The target, a DUF4162 domain-containing protein from Bacteroidota: MFSTHILPEVEATCDRILIINKGKIVADGTATTLRQQAQGQDIYHVRIEDGPVEEVRNRIRSLASVESVDILDAGRHRFEVISKPNIPSNRDLFNLSVQHKWVITEMIPFETKLEDIFRDLTMN

The starting antibody Fv: VH: EVQLQQSGAELVRPGALVKLSCKASGFDVAGYQIHWVKQRPEQGLELIGWIMAGVGLIIYDPKFQDKASITADTSSNTAYLQLSSLTSEDTAVYYCARRKGLARLYWGQGTTLTVSS VL: DIKMTQSPSSMSASLGESVTITCKASRDVDDYLSWYQQKPWKSPKTLIYYIDALKDGVPSRFSGSGSGQDYSLTISSLESDDTATYYCLQFGSSPLTFGSGTKLELK

A model of the two together, with the target as the first chain:
Amino acid sequence: MFSTHILPEVEATCDRILIINKGKIVADGTATTLRQQAQGQDIYHVRIEDGPVEEVRNRIRSLASVESVDILDAGRHRFEVISKPNIPSNRDLFNLSVQHKWVITEMIPFETKLEDIFRDLTMN
Amino acid sequence: EVQLQQSGAELVRPGALVKLSCKASGFDVAGYQIHWVKQRPEQGLELIGWIMAGVGLIIYDPKFQDKASITADTSSNTAYLQLSSLTSEDTAVYYCARRKGLARLYWGQGTTLTVSS
Amino acid sequence: DIKMTQSPSSMSASLGESVTITCKASRDVDDYLSWYQQKPWKSPKTLIYYIDALKDGVPSRFSGSGSGQDYSLTISSLESDDTATYYCLQFGSSPLTFGSGTKLELK
């Protein structure tokens, strides 16, 4: 185990992370698993071109993996896509774009920082 | 439709204990962060803590750690805030809120707690 | 913890005027900054999230801007319905922290 002030380096060098507080294991897993536990939902900012904005929004909203979608800038075709808990939507978004011949020019996943997870778990 | 329905106003004596409820509808409380926020009259908003019930994660702001107890009952889809050793400083409106994405909250209607001798 | 310094604490303005409310963070909040409107005896309502994205149904006279540590909410063409207290909220670092609020009154 490494100290939390080097969390970026721990993520790059370790497959398993153990966080110990007051002599007890408070977290045990991979960086991916710990982020999923803290965040609960996969969130993507996507830019989709060559489709009508409202049609793109409506079809994304209808995906089984998607809880909500909001238009961030209609003139630039950006959306915030929030997946249902524990169901990633990125593959469904890709497949939908292929089906309708839309072009994804940007897909940015948002992830909780390991520093915040450590702080939250050690403040209890 | 996402809704958070909070319990009714409470009038209690100093030193007492109170348990406030926040019933969720339109989503499963177990899968989302439920935050509790305190607002005193003419004062700002303070985070008390939050719960992610499905994974057993409960987080408190340090200044509320000895004051507040946050729980949830996933079978009734309800989150709870328990406040102990009440003083006049605990007189406030208490909100529950569900986190939406990275930068939004869905708010309950608030519960007014009055601590009076 | 990130401290959110909001100014002014209160202000008065006339119908049709434009006003700007500022929020300064003690550290960079990575664009995870939201603005809330709270009317008396009501819960806060989201106006703007992620700096400048308007929530569905919020009038376009509300706008947000900023980056890093410095953020602003601008309300153009003030209407009587805009009488409220406005808060910023940062989600960039745990714990979540709020600005102290700006009470807006119309003359």

The site spans target strands bearing acidic E67, D70 and E80, a loop around F110, and helical stretches at Q36–Q39 and D116–M123. Numbering is sequential along each chain, with no antibody scheme. Every structure and binding verdict here is a prediction, untested by experiment.

## Heavy-chain 100 and light-chain 94

Heavy-chain K100 pairs with target D70 and rests against I82; light-chain S94 touches target D116 and hydrogen-bonds to R119 and D120. Do K100->Y and S94->I together compromise binding?

No, predicted binding is about the same, and the start remains the incumbent. Tyrosine keeps target I82 and isoleucine lies against target D120, so packing may offset the lost polar bonds.

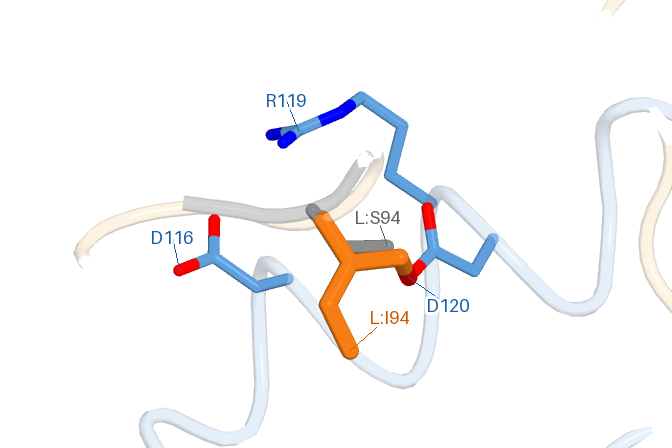
Light-chain S94->I, with the old side chain gray, the new one orange, and target D116, R119 and D120 blue. In every panel, a dashed line is a polar contact in that particular model; the text follows the consensus of the predictions, so the two can differ.

## Light-chain 93 and 94

Light-chain S93 grazes target D116 and R119, beside S94 and its hydrogen bonds. Is S93->L with S94->K an upgrade?

No, a steep predicted downgrade, and we discard it. The variant finds no reliable placement, so contacts cannot tell us why.

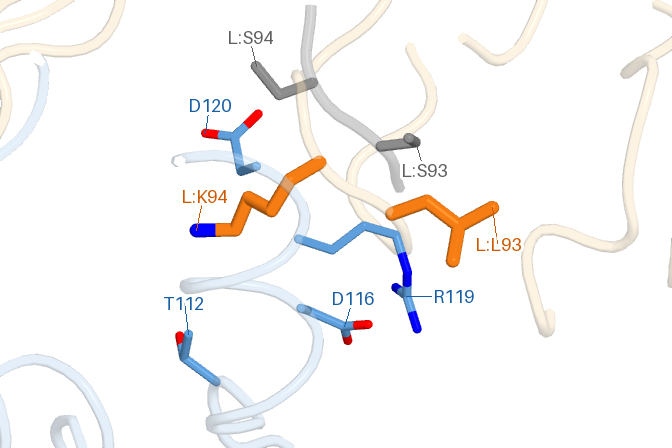
Light-chain S93->L and S94->K beside target T112, D116, R119 and D120.

## Heavy-chain 59

Heavy-chain I59 leans on target D120. Does I59->N favour binding or disfavour it?

It strongly disfavours modelled binding, so isoleucine stays. No dependable pose emerges. Although the neighbour is an acid, this position may need nonpolar packing that asparagine cannot supply.

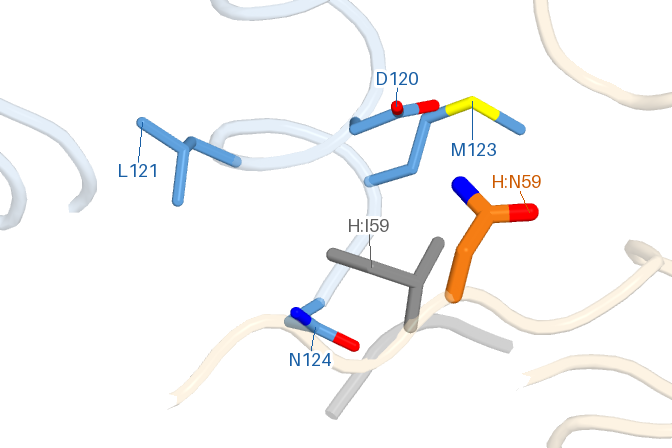
Heavy-chain I59->N, laid onto the earlier pose, near target D120, L121, M123 and N124.

## Heavy-chain 52

Heavy-chain M52 only brushes target Q37 and G40. Does M52->R make the association less stable?

No, the predicted association becomes more stable, and this variant is the new incumbent. Arginine hydrogen-bonds to the backbone of target Q36 and Q37 and sits against G40. Its long side chain probably delivers donors to carbonyls exposed near the helix end.

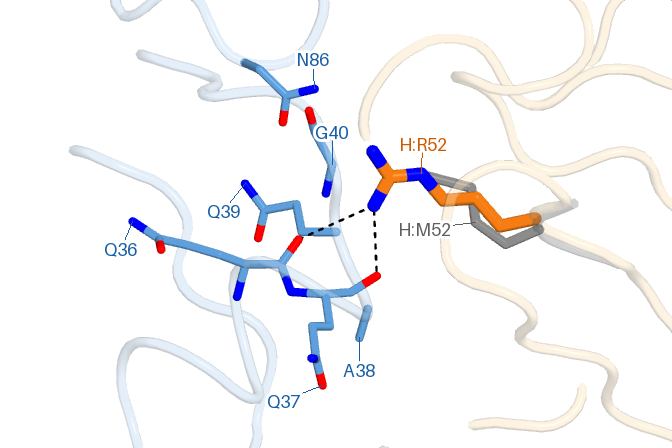
Heavy-chain M52->R with target Q36 through G40 and N86.

## Heavy-chain 31 and light-chain 32

Heavy-chain G31 hardly reaches target P85, while light-chain Y32 lies against target F110. Tell me if G31->Q with Y32->R compromises binding.

It doesn't; predicted binding strengthens, and both replacements join the incumbent. Glutamine settles against target P85. Arginine keeps target F110 and adds a hydrogen bond to the E111 backbone. Either could explain the gain.

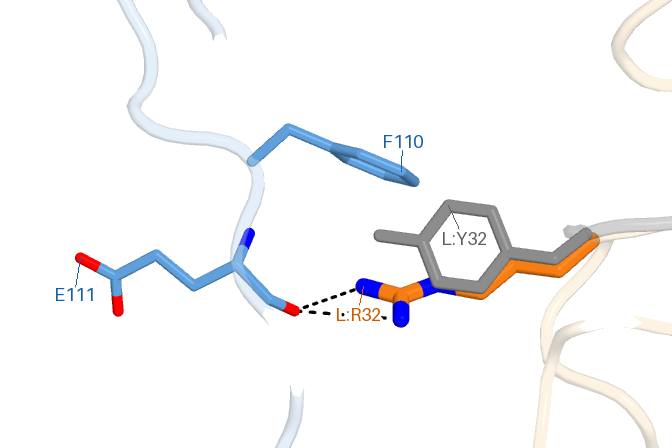
Light-chain Y32->R beside target F110 and E111.

## Heavy-chain 31 and 52

Heavy-chain Q31 now touches target P85, and heavy-chain R52 holds the target backbone at Q36 and Q37. Is Q31->G with R52->N an upgrade?

No, a large computed downgrade. Neither new residue keeps a lasting contact, the binder shifts, and heavy-chain Y32 loses target Q41 and E67. The shorter residues may leave this edge unanchored.

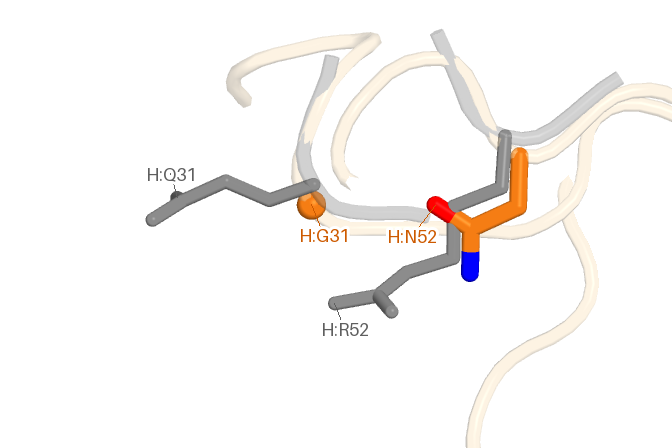
Heavy-chain R52->N and Q31->G, with the old binder laid onto the new pose.

## Heavy-chain 59 again

In the incumbent, heavy-chain I59 nestles against target D120 and L121. Does I59->Y favour binding or disfavour it?

Disfavours it, by prediction. Tyrosine only skims target D120, and hydrogen bonds to the target backbone at Q36 and A38 disappear. Recall the asparagine result: a compact nonpolar side chain seems to fit best.

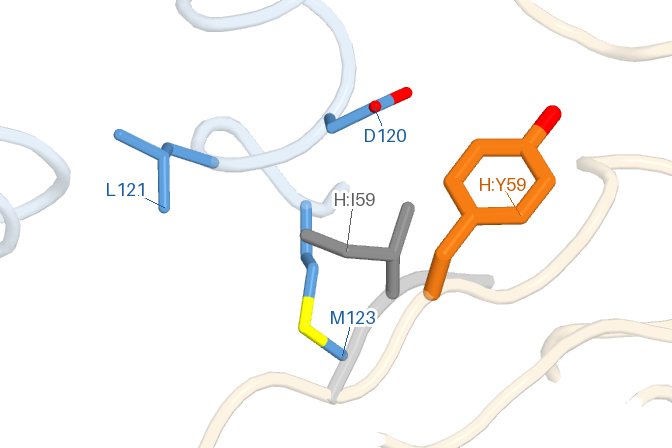
Heavy-chain I59->Y near target D120, L121 and M123.

## Heavy-chain 101 and light-chain 94

Heavy-chain G101 lightly touches target Q41, I43 and I82; light-chain S94 hydrogen-bonds to target D116, R119 and D120. Do G101->R and S94->K make the association less stable?

Yes, the predicted association is far less stable, with no trustworthy pose. Both variants carrying this lysine fare badly, which casts suspicion on it, but neither tests it alone.

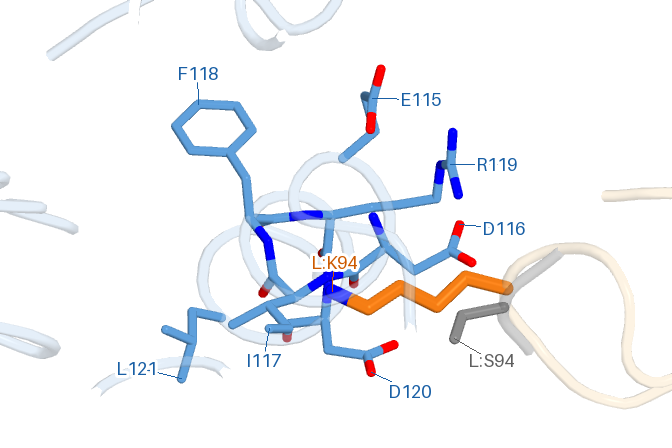
Light-chain S94->K, laid onto the earlier pose, beside target E115 through L121.

## Heavy-chain 102 and light-chain 94

Heavy-chain L102 sits among target Q39, I43 and F110, while light-chain S94 holds target D116, R119 and D120. Tell me if L102->N with S94->Y compromises binding.

Yes, modelled binding is compromised. The binder moves: asparagine bonds to target E80, while tyrosine meets target A38, T112, L114 and I117 and bonds backbone to backbone with K113. These gains apparently do not repay the contacts surrendered.

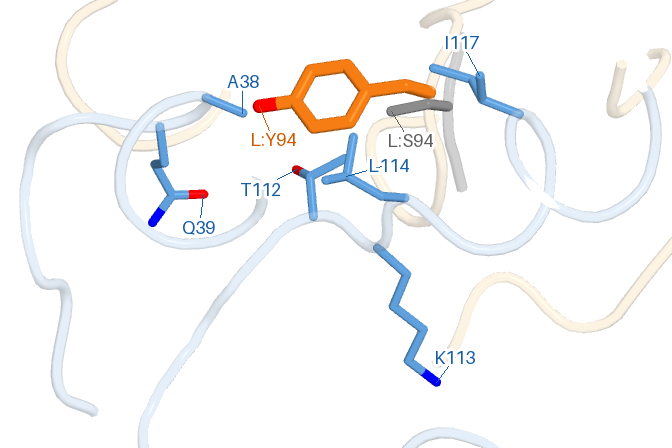
Light-chain S94->Y near target A38, T112, K113, L114 and I117, with the old binder laid onto the new pose.

## Heavy-chain 52 and 102

Heavy-chain R52 bonds to target Q36 and Q37, and heavy-chain L102 contacts target Q39, I43 and F110. Is R52->H with L102->W an upgrade?

No, a severe predicted downgrade. In a shifted pose, tryptophan covers target I43, H45, I108 and F110 and bonds through its backbone to E80, but histidine finds no steady partner. Lost reach, added bulk or both may be responsible.

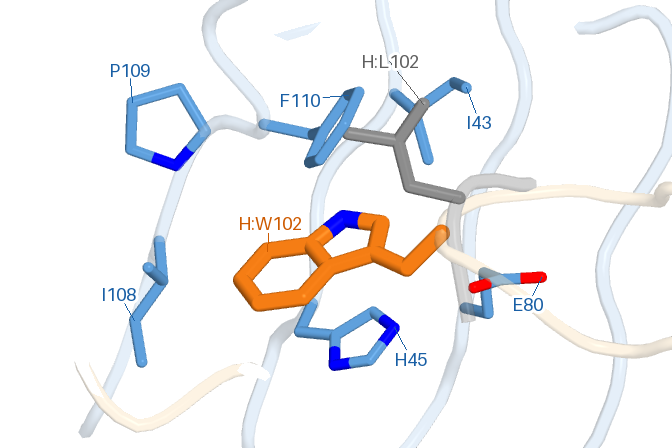
Heavy-chain L102->W among target I43, H45, E80, I108 and F110, with the old binder laid onto the new pose.

## Heavy-chain 52 alone

Suppose heavy-chain R52, bonded to the target backbone at Q36 and Q37, gives way to another positive residue. Does R52->K favour binding or disfavour it?

It sharply disfavours predicted binding. Lysine merely grazes target Q41, the pose shifts, and packing against target P85 is lost. Charge alone seems insufficient; arginine's broad hydrogen-bonding tip probably matters. Yet the starting methionine lacks those bonds too, so they may not explain the whole drop.

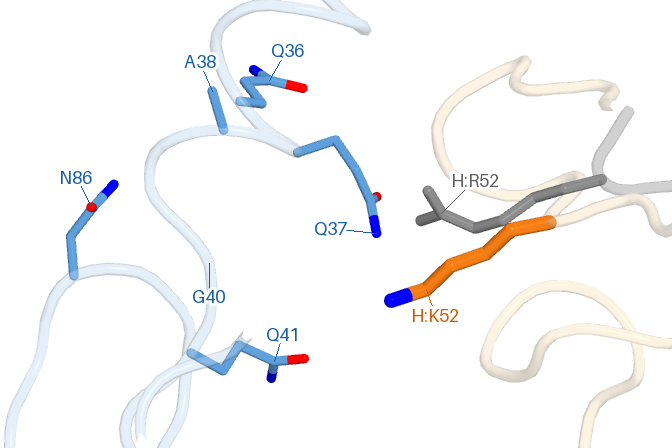
Heavy-chain R52->K with target Q36, Q37, A38, G40, Q41 and N86.

## Light-chain 53 and 94

Light-chain A53 touches target L72, and light-chain S94 bonds to target D116, R119 and D120. Do A53->V and S94->N make the association less stable?

No, the computed association becomes more stable, and both enter the incumbent. Valine stays on target L72. Asparagine preserves serine's hydrogen bonds and adds packing against target D120. A little more bulk may improve the fit at either position.

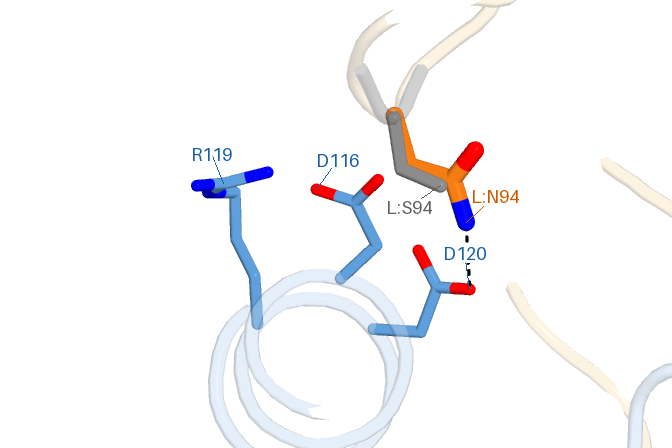
Light-chain S94->N beside target D116, R119 and D120.

## Light-chain 94 alone

Light-chain N94 bonds through its backbone to target D116 and R119, and through its side chain to D120. Tell me if N94->L compromises binding.

Yes, predicted binding suffers. Leucine is similar in size but only brushes target D116 and D120, suggesting that asparagine's hydrogen bonds matter. The earlier isoleucine variant holds level, but against serine and with a second replacement present.

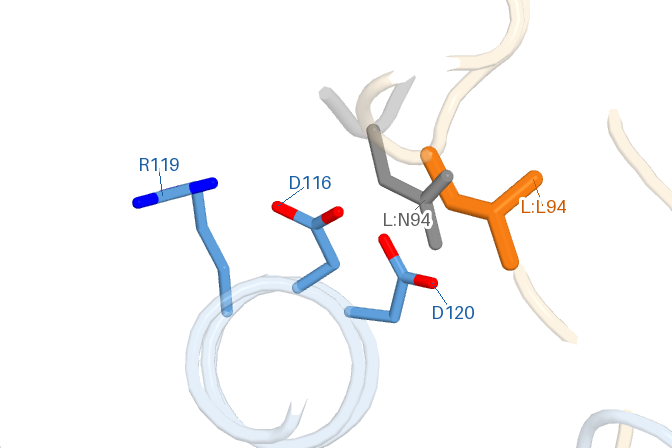
Light-chain N94->L beside target D116, R119 and D120.

## Heavy-chain 57 and light-chain 93

Heavy-chain L57 rests on target A38, and light-chain S93 hydrogen-bonds to target R119. Is L57->D with S93->Q an upgrade?

No, a predicted downgrade, so the incumbent stands. Aspartate makes no lasting contact, and glutamine touches target R119 without the hydrogen bond. Either loss could be the cause.

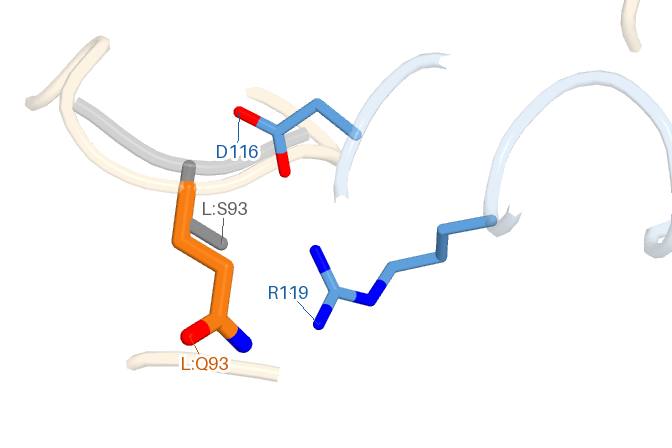
Light-chain S93->Q near target D116 and R119.

## What does this target want?

The best design overall: VH: EVQLQQSGAELVRPGALVKLSCKASGFDVAQYQIHWVKQRPEQGLELIGWIRAGVGLIIYDPKFQDKASITADTSSNTAYLQLSSLTSEDTAVYYCARRKGLARLYWGQGTTLTVSS VL: DIKMTQSPSSMSASLGESVTITCKASRDVDDRLSWYQQKPWKSPKTLIYYIDVLKDGVPSRFSGSGSGQDYSLTISSLESDDTATYYCLQFGSNPLTFGSGTKLELK

It carries heavy-chain G31->Q and M52->R with light-chain Y32->R, A53->V and S94->N. Its interface is confidently modelled, and its predicted binding is far better than the start's.

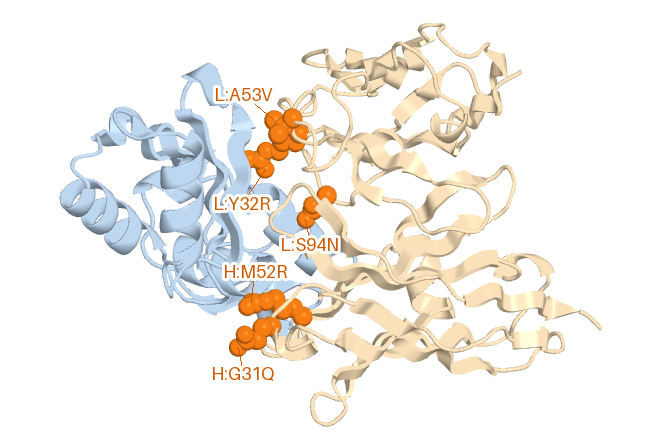
The final complex, with the target pale blue, the binder pale orange and side chains that differ from the start as orange spheres.

The predictions favour arginine at heavy-chain 52 to hold the target backbone, compact nonpolar isoleucine at heavy-chain 59, and a small hydrogen-bonding residue such as asparagine at light-chain 94. Single replacements support each choice.

Paired replacements more tentatively favour heavy-chain Q31 against target P85, light-chain R32 at target F110 and E111, and light-chain V53 on target L72. They also support keeping heavy-chain L57 and L102 and light-chain S93. Heavy-chain R98, K100 and R104 pair with the target's acidic strands, though those arginines go untested and one variant loses the lysine without net cost.

What should you avoid? The predictions warn against lysine as a stand-in for heavy-chain R52, asparagine or tyrosine at heavy-chain 59, and leucine or possibly lysine at light-chain 94. Be wary, too, of contacts gained by moving the binder: every variant that settles into a shifted pose is predicted to bind less well.